The target is a META domain-containing protein from Flammeovirgaceae: MNFLKSASIIVPLFALLSSCKSGEKVSNNSKKMTSLKSTSWELYAFEDGKAITYPDEKKVTLVFDENGKKVSGFAGCNRFFGTAKTERETISFGPMGATKMMCAEPAMGIEDKFLSMVEQTSAFEIKGDQLLLKSEEGVILTYNKGE

The starting design is a 66-residue minibinder: QFEDLDEVEFPVKNKKGKLYWVILFKKDDKYYALVLNEEGNEILVEAYYNDPIALKEFIVDMVKDL

Co-folded model of the target and the binder:
Amino acid sequence: MNFLKSASIIVPLFALLSSCKSGEKVSNNSKKMTSLKSTSWELYAFEDGKAITYPDEKKVTLVFDENGKKVSGFAGCNRFFGTAKTERETISFGPMGATKMMCAEPAMGIEDKFLSMVEQTSAFEIKGDQLLLKSEEGVILTYNKGE
Amino acid sequence: QFEDLDEVEFPVKNKKGKLYWVILFKKDDKYYALVLNEEGNEILVEAYYNDPIALKEFIVDMVKDL
Repeated sequence: MNFLKSASIIVPLFALLSSCKSGEKVSNNSKKMTSLKSTSWELYAFEDGKAITYPDEKKVTLVFDENGKKVSGFAGCNRFFGTAKTERETISFGPMGATKMMCAEPAMGIEDKFLSMVEQTSAFEIKGDQLLLKSEEGVILTYNKGE
Repeated sequence: QFEDLDEVEFPVKNKKGKLYWVILFKKDDKYYALVLNEEGNEILVEAYYNDPIALKEFIVDMVKDL
């Protein structure tokens, strides 16, 4: 009757702990989202990979239209819009239009850097729920999927 | 149509029915948009672009959310 009282202590705890450390439970099958059509993105980080601290929680956004050829969003202070061209893993942005407001720092500095990095973008990668925009030197903008 | 004109002015109502004035104009080979209050005495928004059709679409959509 009673063999189970002893066996329950030992086995499952040690085996599970060992296998969880290696990151083998990580699912990375989500990297196959390849279309920007009708997607919305919130800027998380510049090239240093550190989360951006936004004043008033007003995040920079990048929104692609249903054809993936028009973009718009909030740049930190101003709203912006323009065009994008994609081909396989490449992307380039046309000149941007924007509103002409002045904001205090850090909002203006965030906006200036964001628009500069968009201009330098030549490639993209969708990696799970993240959009990576890249220059010739590597990742320069990291976005999380918006709503 | 707007590509051939120096200036166009028209009203737009937001989602609450409030009236605004939009002025589209060309200056130095660029296109600009102004959004004015109903009285026409306060500039609320200024924007620019190199394509007047896209600029109009953008500014009209923005006014709807004012």

The site combines a target sheet, bearing Lys70, Arg79 and Phe81, with a loop running from Pro95 to Lys100. The binder's fourth strand lies along that loop, while its helix rests against the sheet. All structures and binding effects described here come from computation, and none has been measured. Each variant is built on the best design so far, called the template, and its mutations are kept only if it improves on that template.

The first variant is Tyr48→Phe + Asn50→Gln + Phe58→Gln. On the binder's strand, Tyr48 makes a backbone hydrogen bond to target Ala98 and lies against Ala98 and Lys100. Asn50, in the following loop, grazes target Pro95, and Phe58, on the helix, meets target Arg79, Phe81 and Thr99. The result is a predicted loss, with no reliable binding pose. Replacing the ring of Phe58 with a polar amide is a plausible cause, though the mutations cannot be separated.

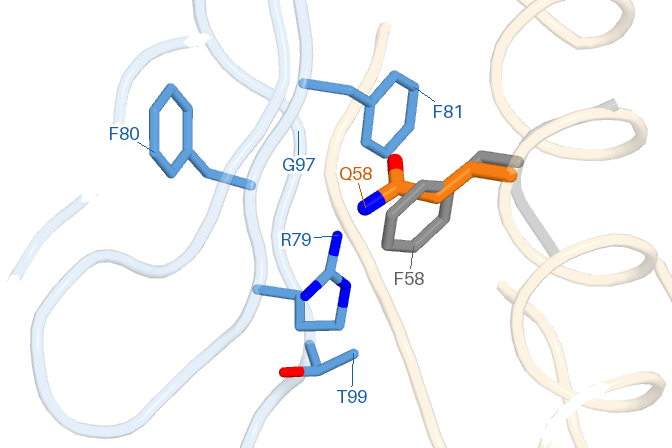
Phe58→Gln near target Arg79, Phe81 and Thr99, with the old side chain gray, the new one orange and target residues blue. Only one of the repeated predictions is pictured each time, with dashes for its possible hydrogen bonds; the text follows the consensus of the predictions, so the two can differ.

Tyr48→Asn + Leu55→Phe + Met62→Ile changes the same strand tyrosine and two helix residues: Leu55 touches target Phe81, and Met62 touches target Arg79 and Thr99. This variant is expected to be a weaker binder, and its position on the target is uncertain. A bulkier ring and a β-branched side chain may fit poorly beneath the helix.

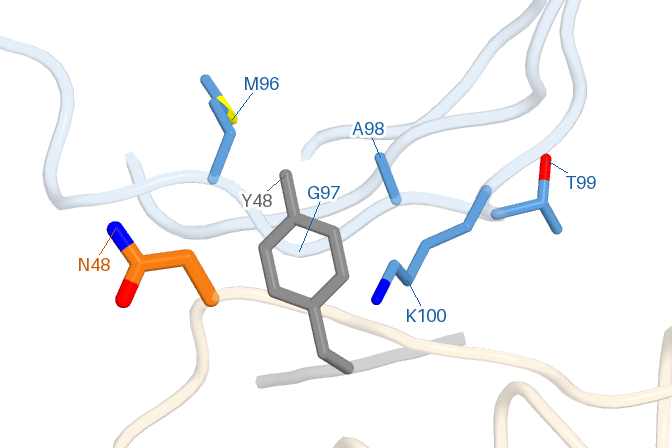
Tyr48→Asn beside target Ala98, Thr99 and Lys100.

Glu46→Gln + Tyr48→Phe + Tyr49→Met alters Tyr48 along with two strand neighbors. Glu46 holds target Lys100 by a salt bridge and a backbone hydrogen bond. Tyr49 nestles against target Phe81, Met96 and Gly97 and hydrogen-bonds to the backbone of Pro95. The calculation disfavors the combination and finds no convincing complex. Removing both a complementary charge and an anchoring tyrosine probably costs too much.

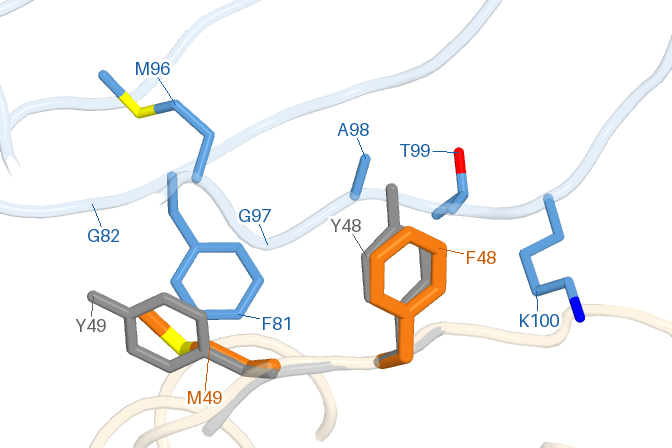
Tyr49→Met and Tyr48→Phe with target Phe81 and the loop from Met96 to Lys100.

Glu46→Arg, made alone, reverses the charge paired with target Lys100. It is predicted to be deleterious, and the binder can no longer be placed reliably. The likely reason is that attraction to the lysine becomes repulsion.

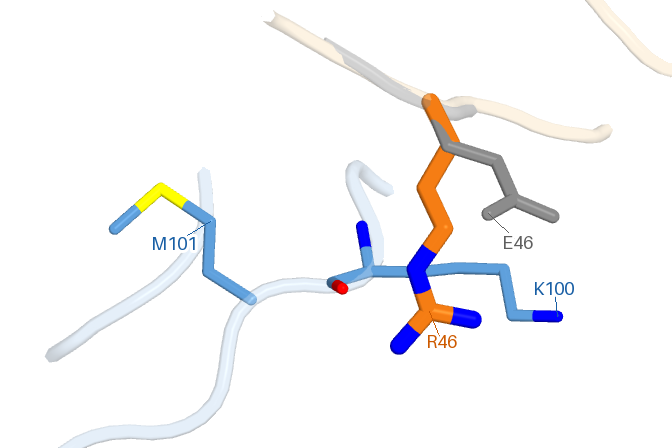
Glu46→Arg beside target Lys100 and Met101.

Ala47→Lys lengthens a small strand residue that sits against target Thr99. The mutation is predicted to destabilize the complex, leaving no well-defined pose. There may be too little room here for a long, charged side chain.

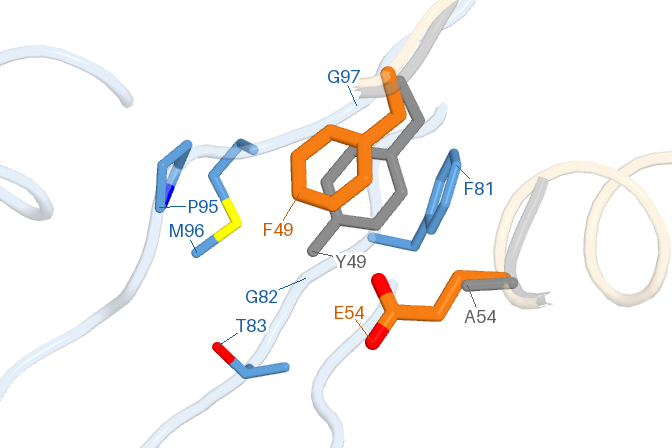
Ala47→Lys near target Arg79, Ala98 and Thr99.

Tyr49→Phe + Ala54→Glu + Phe58→Leu acts around target Phe81, which binder Tyr49 and Phe58 press against and helix residue Ala54 only brushes. A weaker binder is expected, and no dependable structure emerges. Loss of the hydroxyl that reaches target Pro95, a charge beside the phenyl ring and reduced packing could each contribute.

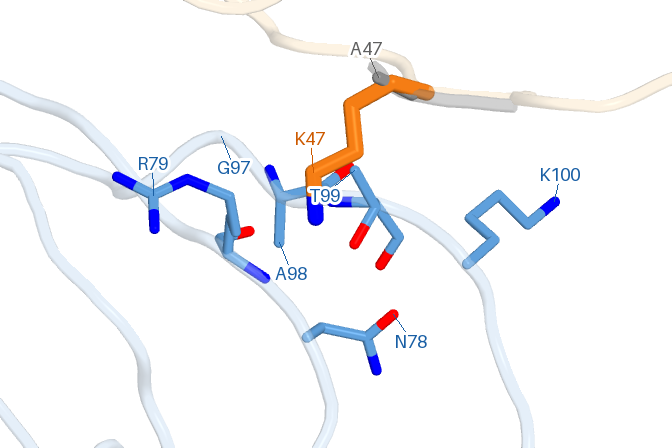
Tyr49→Phe and Ala54→Glu near target Phe81, Thr83 and Pro95.

Asn50→His puts a ring at the loop position that grazes target Pro95. It is predicted to be neutral and is not kept. His50 now rests on the proline, but Tyr48 loses its hydrogen bond and packing with target Ala98, and Leu55 leaves target Phe81. These changes may cancel out.

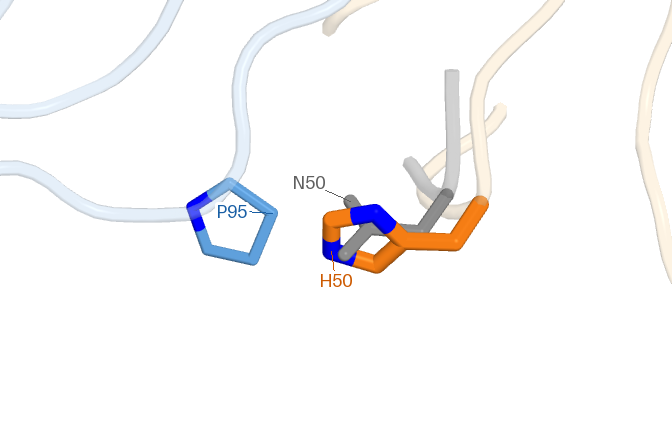
Asn50→His beside target Pro95.

Val45→Leu + Glu46→Asp + Ala54→Val enlarges a strand residue touching target Thr99, shortens the acid paired with target Lys100, and adds bulk near target Phe81. The outcome is a predicted loss, with no settled binding mode. Aspartate keeps the charge but may lack the reach, and either larger residue could crowd the interface.

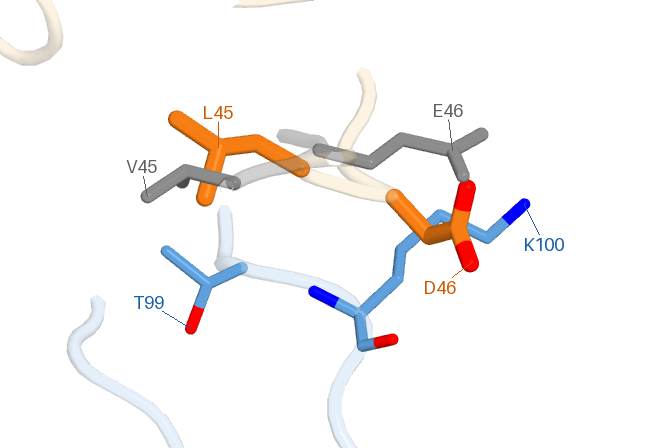
Glu46→Asp and Val45→Leu beside target Thr99 and Lys100.

Tyr48→Asp + Asn50→His + Leu66→Met replaces the tyrosine lying on target Ala98 and Lys100, revisits the position near target Pro95, and changes the binder's last residue, which has no lasting target contact. The predicted gain is large, and this variant becomes the template. Asp48 forms a salt bridge with target Lys100, His50 rests on target Pro95, and Phe58 also reaches target Phe80. Position 48 gives up its contacts with target Ala98, and Ala47 leaves target Thr99. Since His50 alone was neutral, the salt bridge is an attractive explanation, but no variant isolates it.

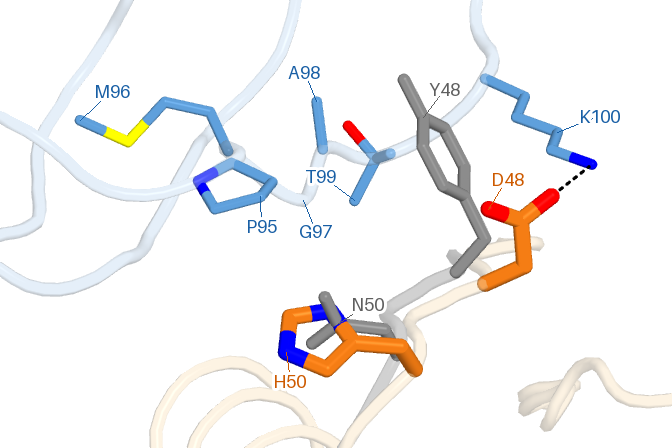
Tyr48→Asp and Asn50→His along the target loop from Pro95 to Lys100.

Tyr49→Phe + Phe58→Glu + Met62→Ala removes the hydroxyl directed at target Pro95, swaps the ring over target Arg79, Phe80, Phe81 and Thr99 for an acid, and trims the methionine touching target Arg79 and Thr99. The calculation strongly disfavors it and yields no trustworthy pose. Stripping so much nonpolar surface from the helix probably outweighs any attraction to the arginine.

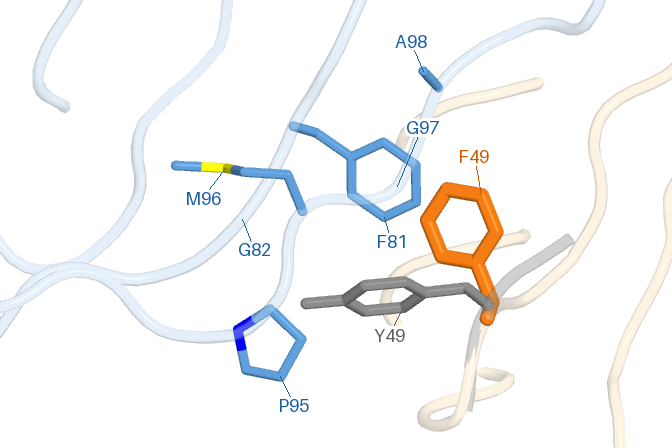
Tyr49→Phe near target Phe81, Pro95 and Gly97.

Tyr49→Leu + His50→Thr + Ala54→Trp changes both residues that meet target Pro95, along with the alanine skimming target Phe81. This is expected to be a much weaker binder, and its placement is unresolved. Leucine cannot supply the tyrosine's hydrogen bond, and tryptophan may be too large for position 54.

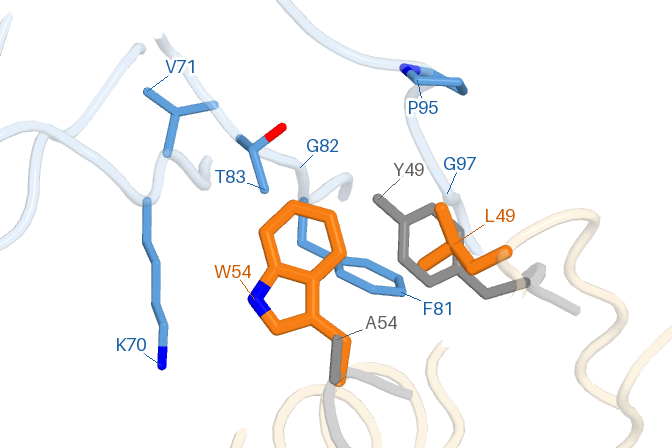
Tyr49→Leu and Ala54→Trp near target Lys70, Phe81 and Pro95.

Asp48→Phe + Tyr49→Ser + Phe58→Glu replaces an acid paired with target Lys100 and both aromatic residues on target Phe81. A large loss is predicted. Phe48 lies against target Ala98 and Lys100 and restores the backbone hydrogen bond, while Ala47 takes over from Val45 at target Thr99. Ser49 touches only target Phe81, and Glu58 touches that ring and forms a salt bridge with target Arg79. These contacts apparently cannot make up for the lost aromatic packing, the bond to target Pro95 and the Asp48 salt bridge.

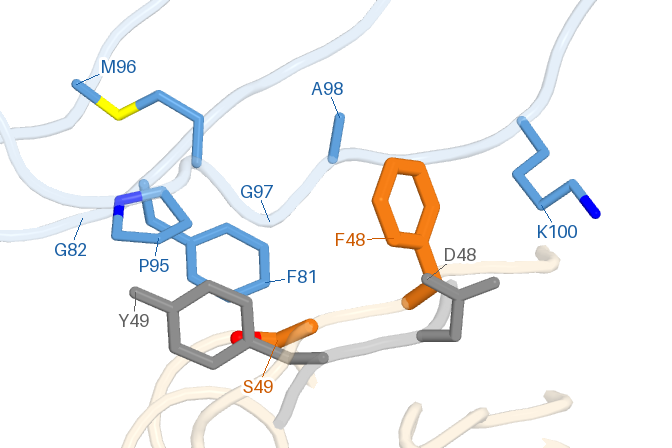
Asp48→Phe and Tyr49→Ser with target Phe81, Pro95, Ala98 and Lys100.

In Lys27→Gln + Ala54→Ile + Glu57→Trp, Lys27 sits on the binder's second strand without a persistent target contact. On the helix, Ala54 brushes target Phe81 and Glu57 forms a salt bridge with target Lys70. The combination is predicted to be beneficial and becomes the template. Ile54 presses on target Phe81, and Trp57 spreads over target Lys70, Val71 and Ser72, although Met62 leaves target Thr99. Broader packing on the sheet may more than repay the lost salt bridge, but each mutation's share is unknown.

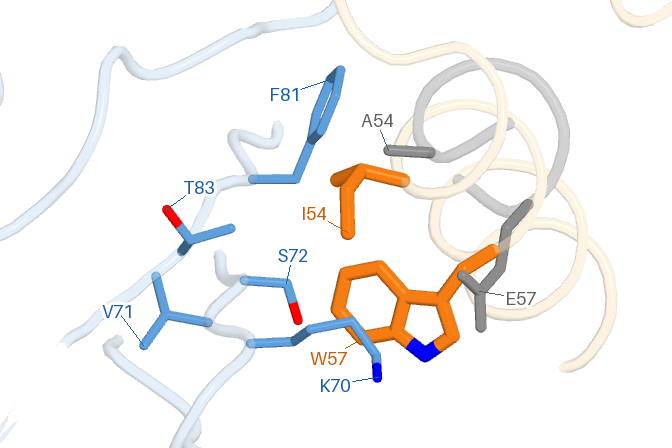
Glu57→Trp and Ala54→Ile against target Lys70, Val71, Ser72 and Phe81.

Tyr49→Trp enlarges the residue that lies on target Phe81 and Gly97 and hydrogen-bonds to Pro95. It is predicted to be strongly deleterious, and no clear pose remains. An aromatic ring alone seems insufficient: the site probably needs tyrosine's shape, its hydroxyl, or both.

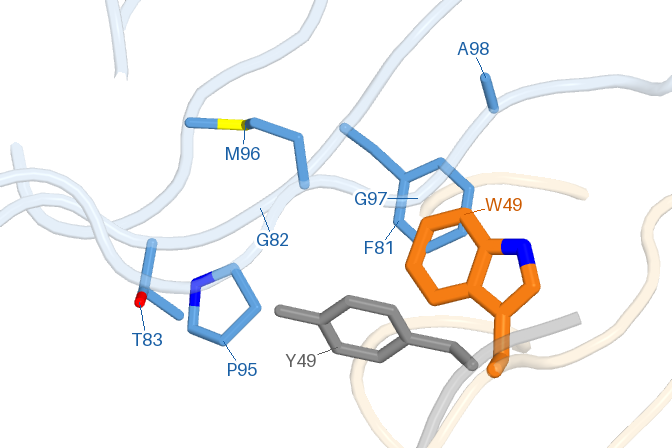
Tyr49→Trp near target Phe81, Pro95 and Gly97.

Leu55→Met exchanges one nonpolar side chain for another against target Phe81. The mutation is predicted to destabilize the complex greatly, leaving the binder without a reliable position. The contacts do not explain so large an effect, though leucine's branched shape may help seat the helix.

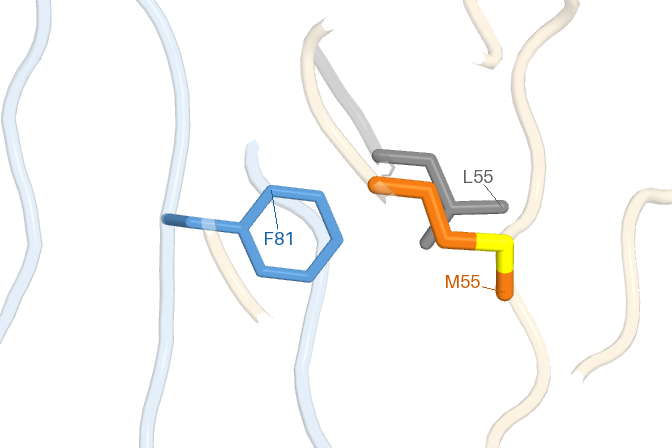
Leu55→Met beside target Phe81.

Met62→Asp places an acid where methionine leans on target Arg79. A far weaker binder is expected, with no credible docking geometry. Despite its charge, the arginine may serve here mainly as a packing surface, which a short carboxylate would cover poorly.

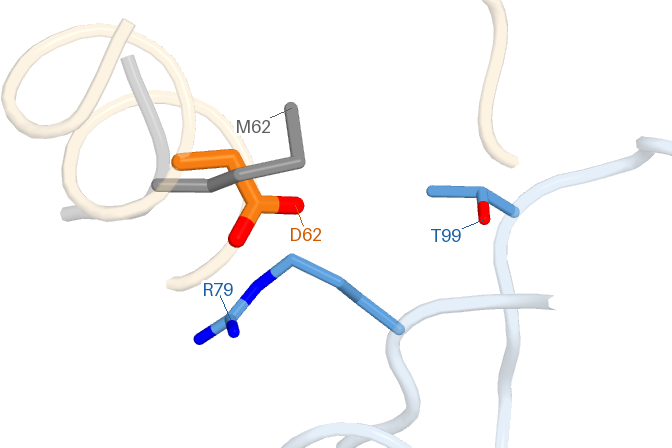
Met62→Asp near target Arg79 and Thr99.

Tyr32→Lys changes a residue on the binder's third strand that makes no consistent contact with the target. The calculation favors it, and it is kept. Lys32 lies close to target Lys100, a like charge that would ordinarily repel it, so the contacts do not explain the predicted gain.

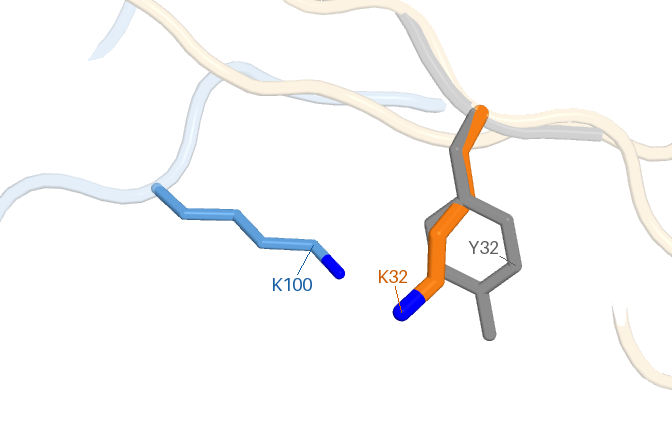
Tyr32→Lys near target Lys100.

This last variant is the best design overall and is expected to be a much stronger binder than the starting design. It carries Lys27→Gln + Tyr32→Lys + Tyr48→Asp + Asn50→His + Ala54→Ile + Glu57→Trp + Leu66→Met, and its interface is predicted with confidence.

Its sequence is: QFEDLDEVEFPVKNKKGKLYWVILFKQDDKYKALVLNEEGNEILVEADYHDPIILKWFIVDMVKDM

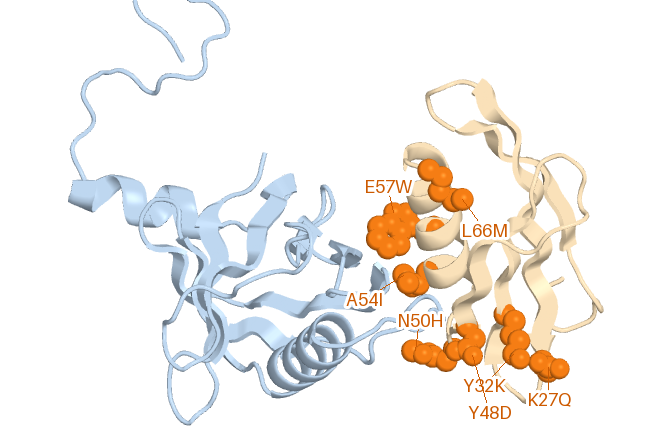
The final complex, with the target pale blue, the binder pale orange and the side chains that differ from the start as orange spheres.

Against this target, the predictions favor a strand that follows the loop from Pro95 to Lys100 and offers acids to the lysine. Binder Glu46 holds its backbone, and Asp48 supplies the salt bridge in the final model. Tyr49 links target Phe81 to the backbone of Pro95, and every variant that replaces it is disfavored. Compact Val45 and Ala47 remain along the strand, with His50 against the proline.

On the helix, the predictions favor nonpolar coverage of the target sheet: Ile54, Leu55 and Phe58 around target Phe81, Trp57 on target Lys70, and Met62 on target Arg79. Lysine at binder position 32 is also favored, for unclear reasons. The calculations argue against positive charges at binder positions 46 and 47, tryptophan at 49, methionine at 55 and aspartate at 62. Replacing Phe58 also looks unpromising, although it was tried only alongside other mutations.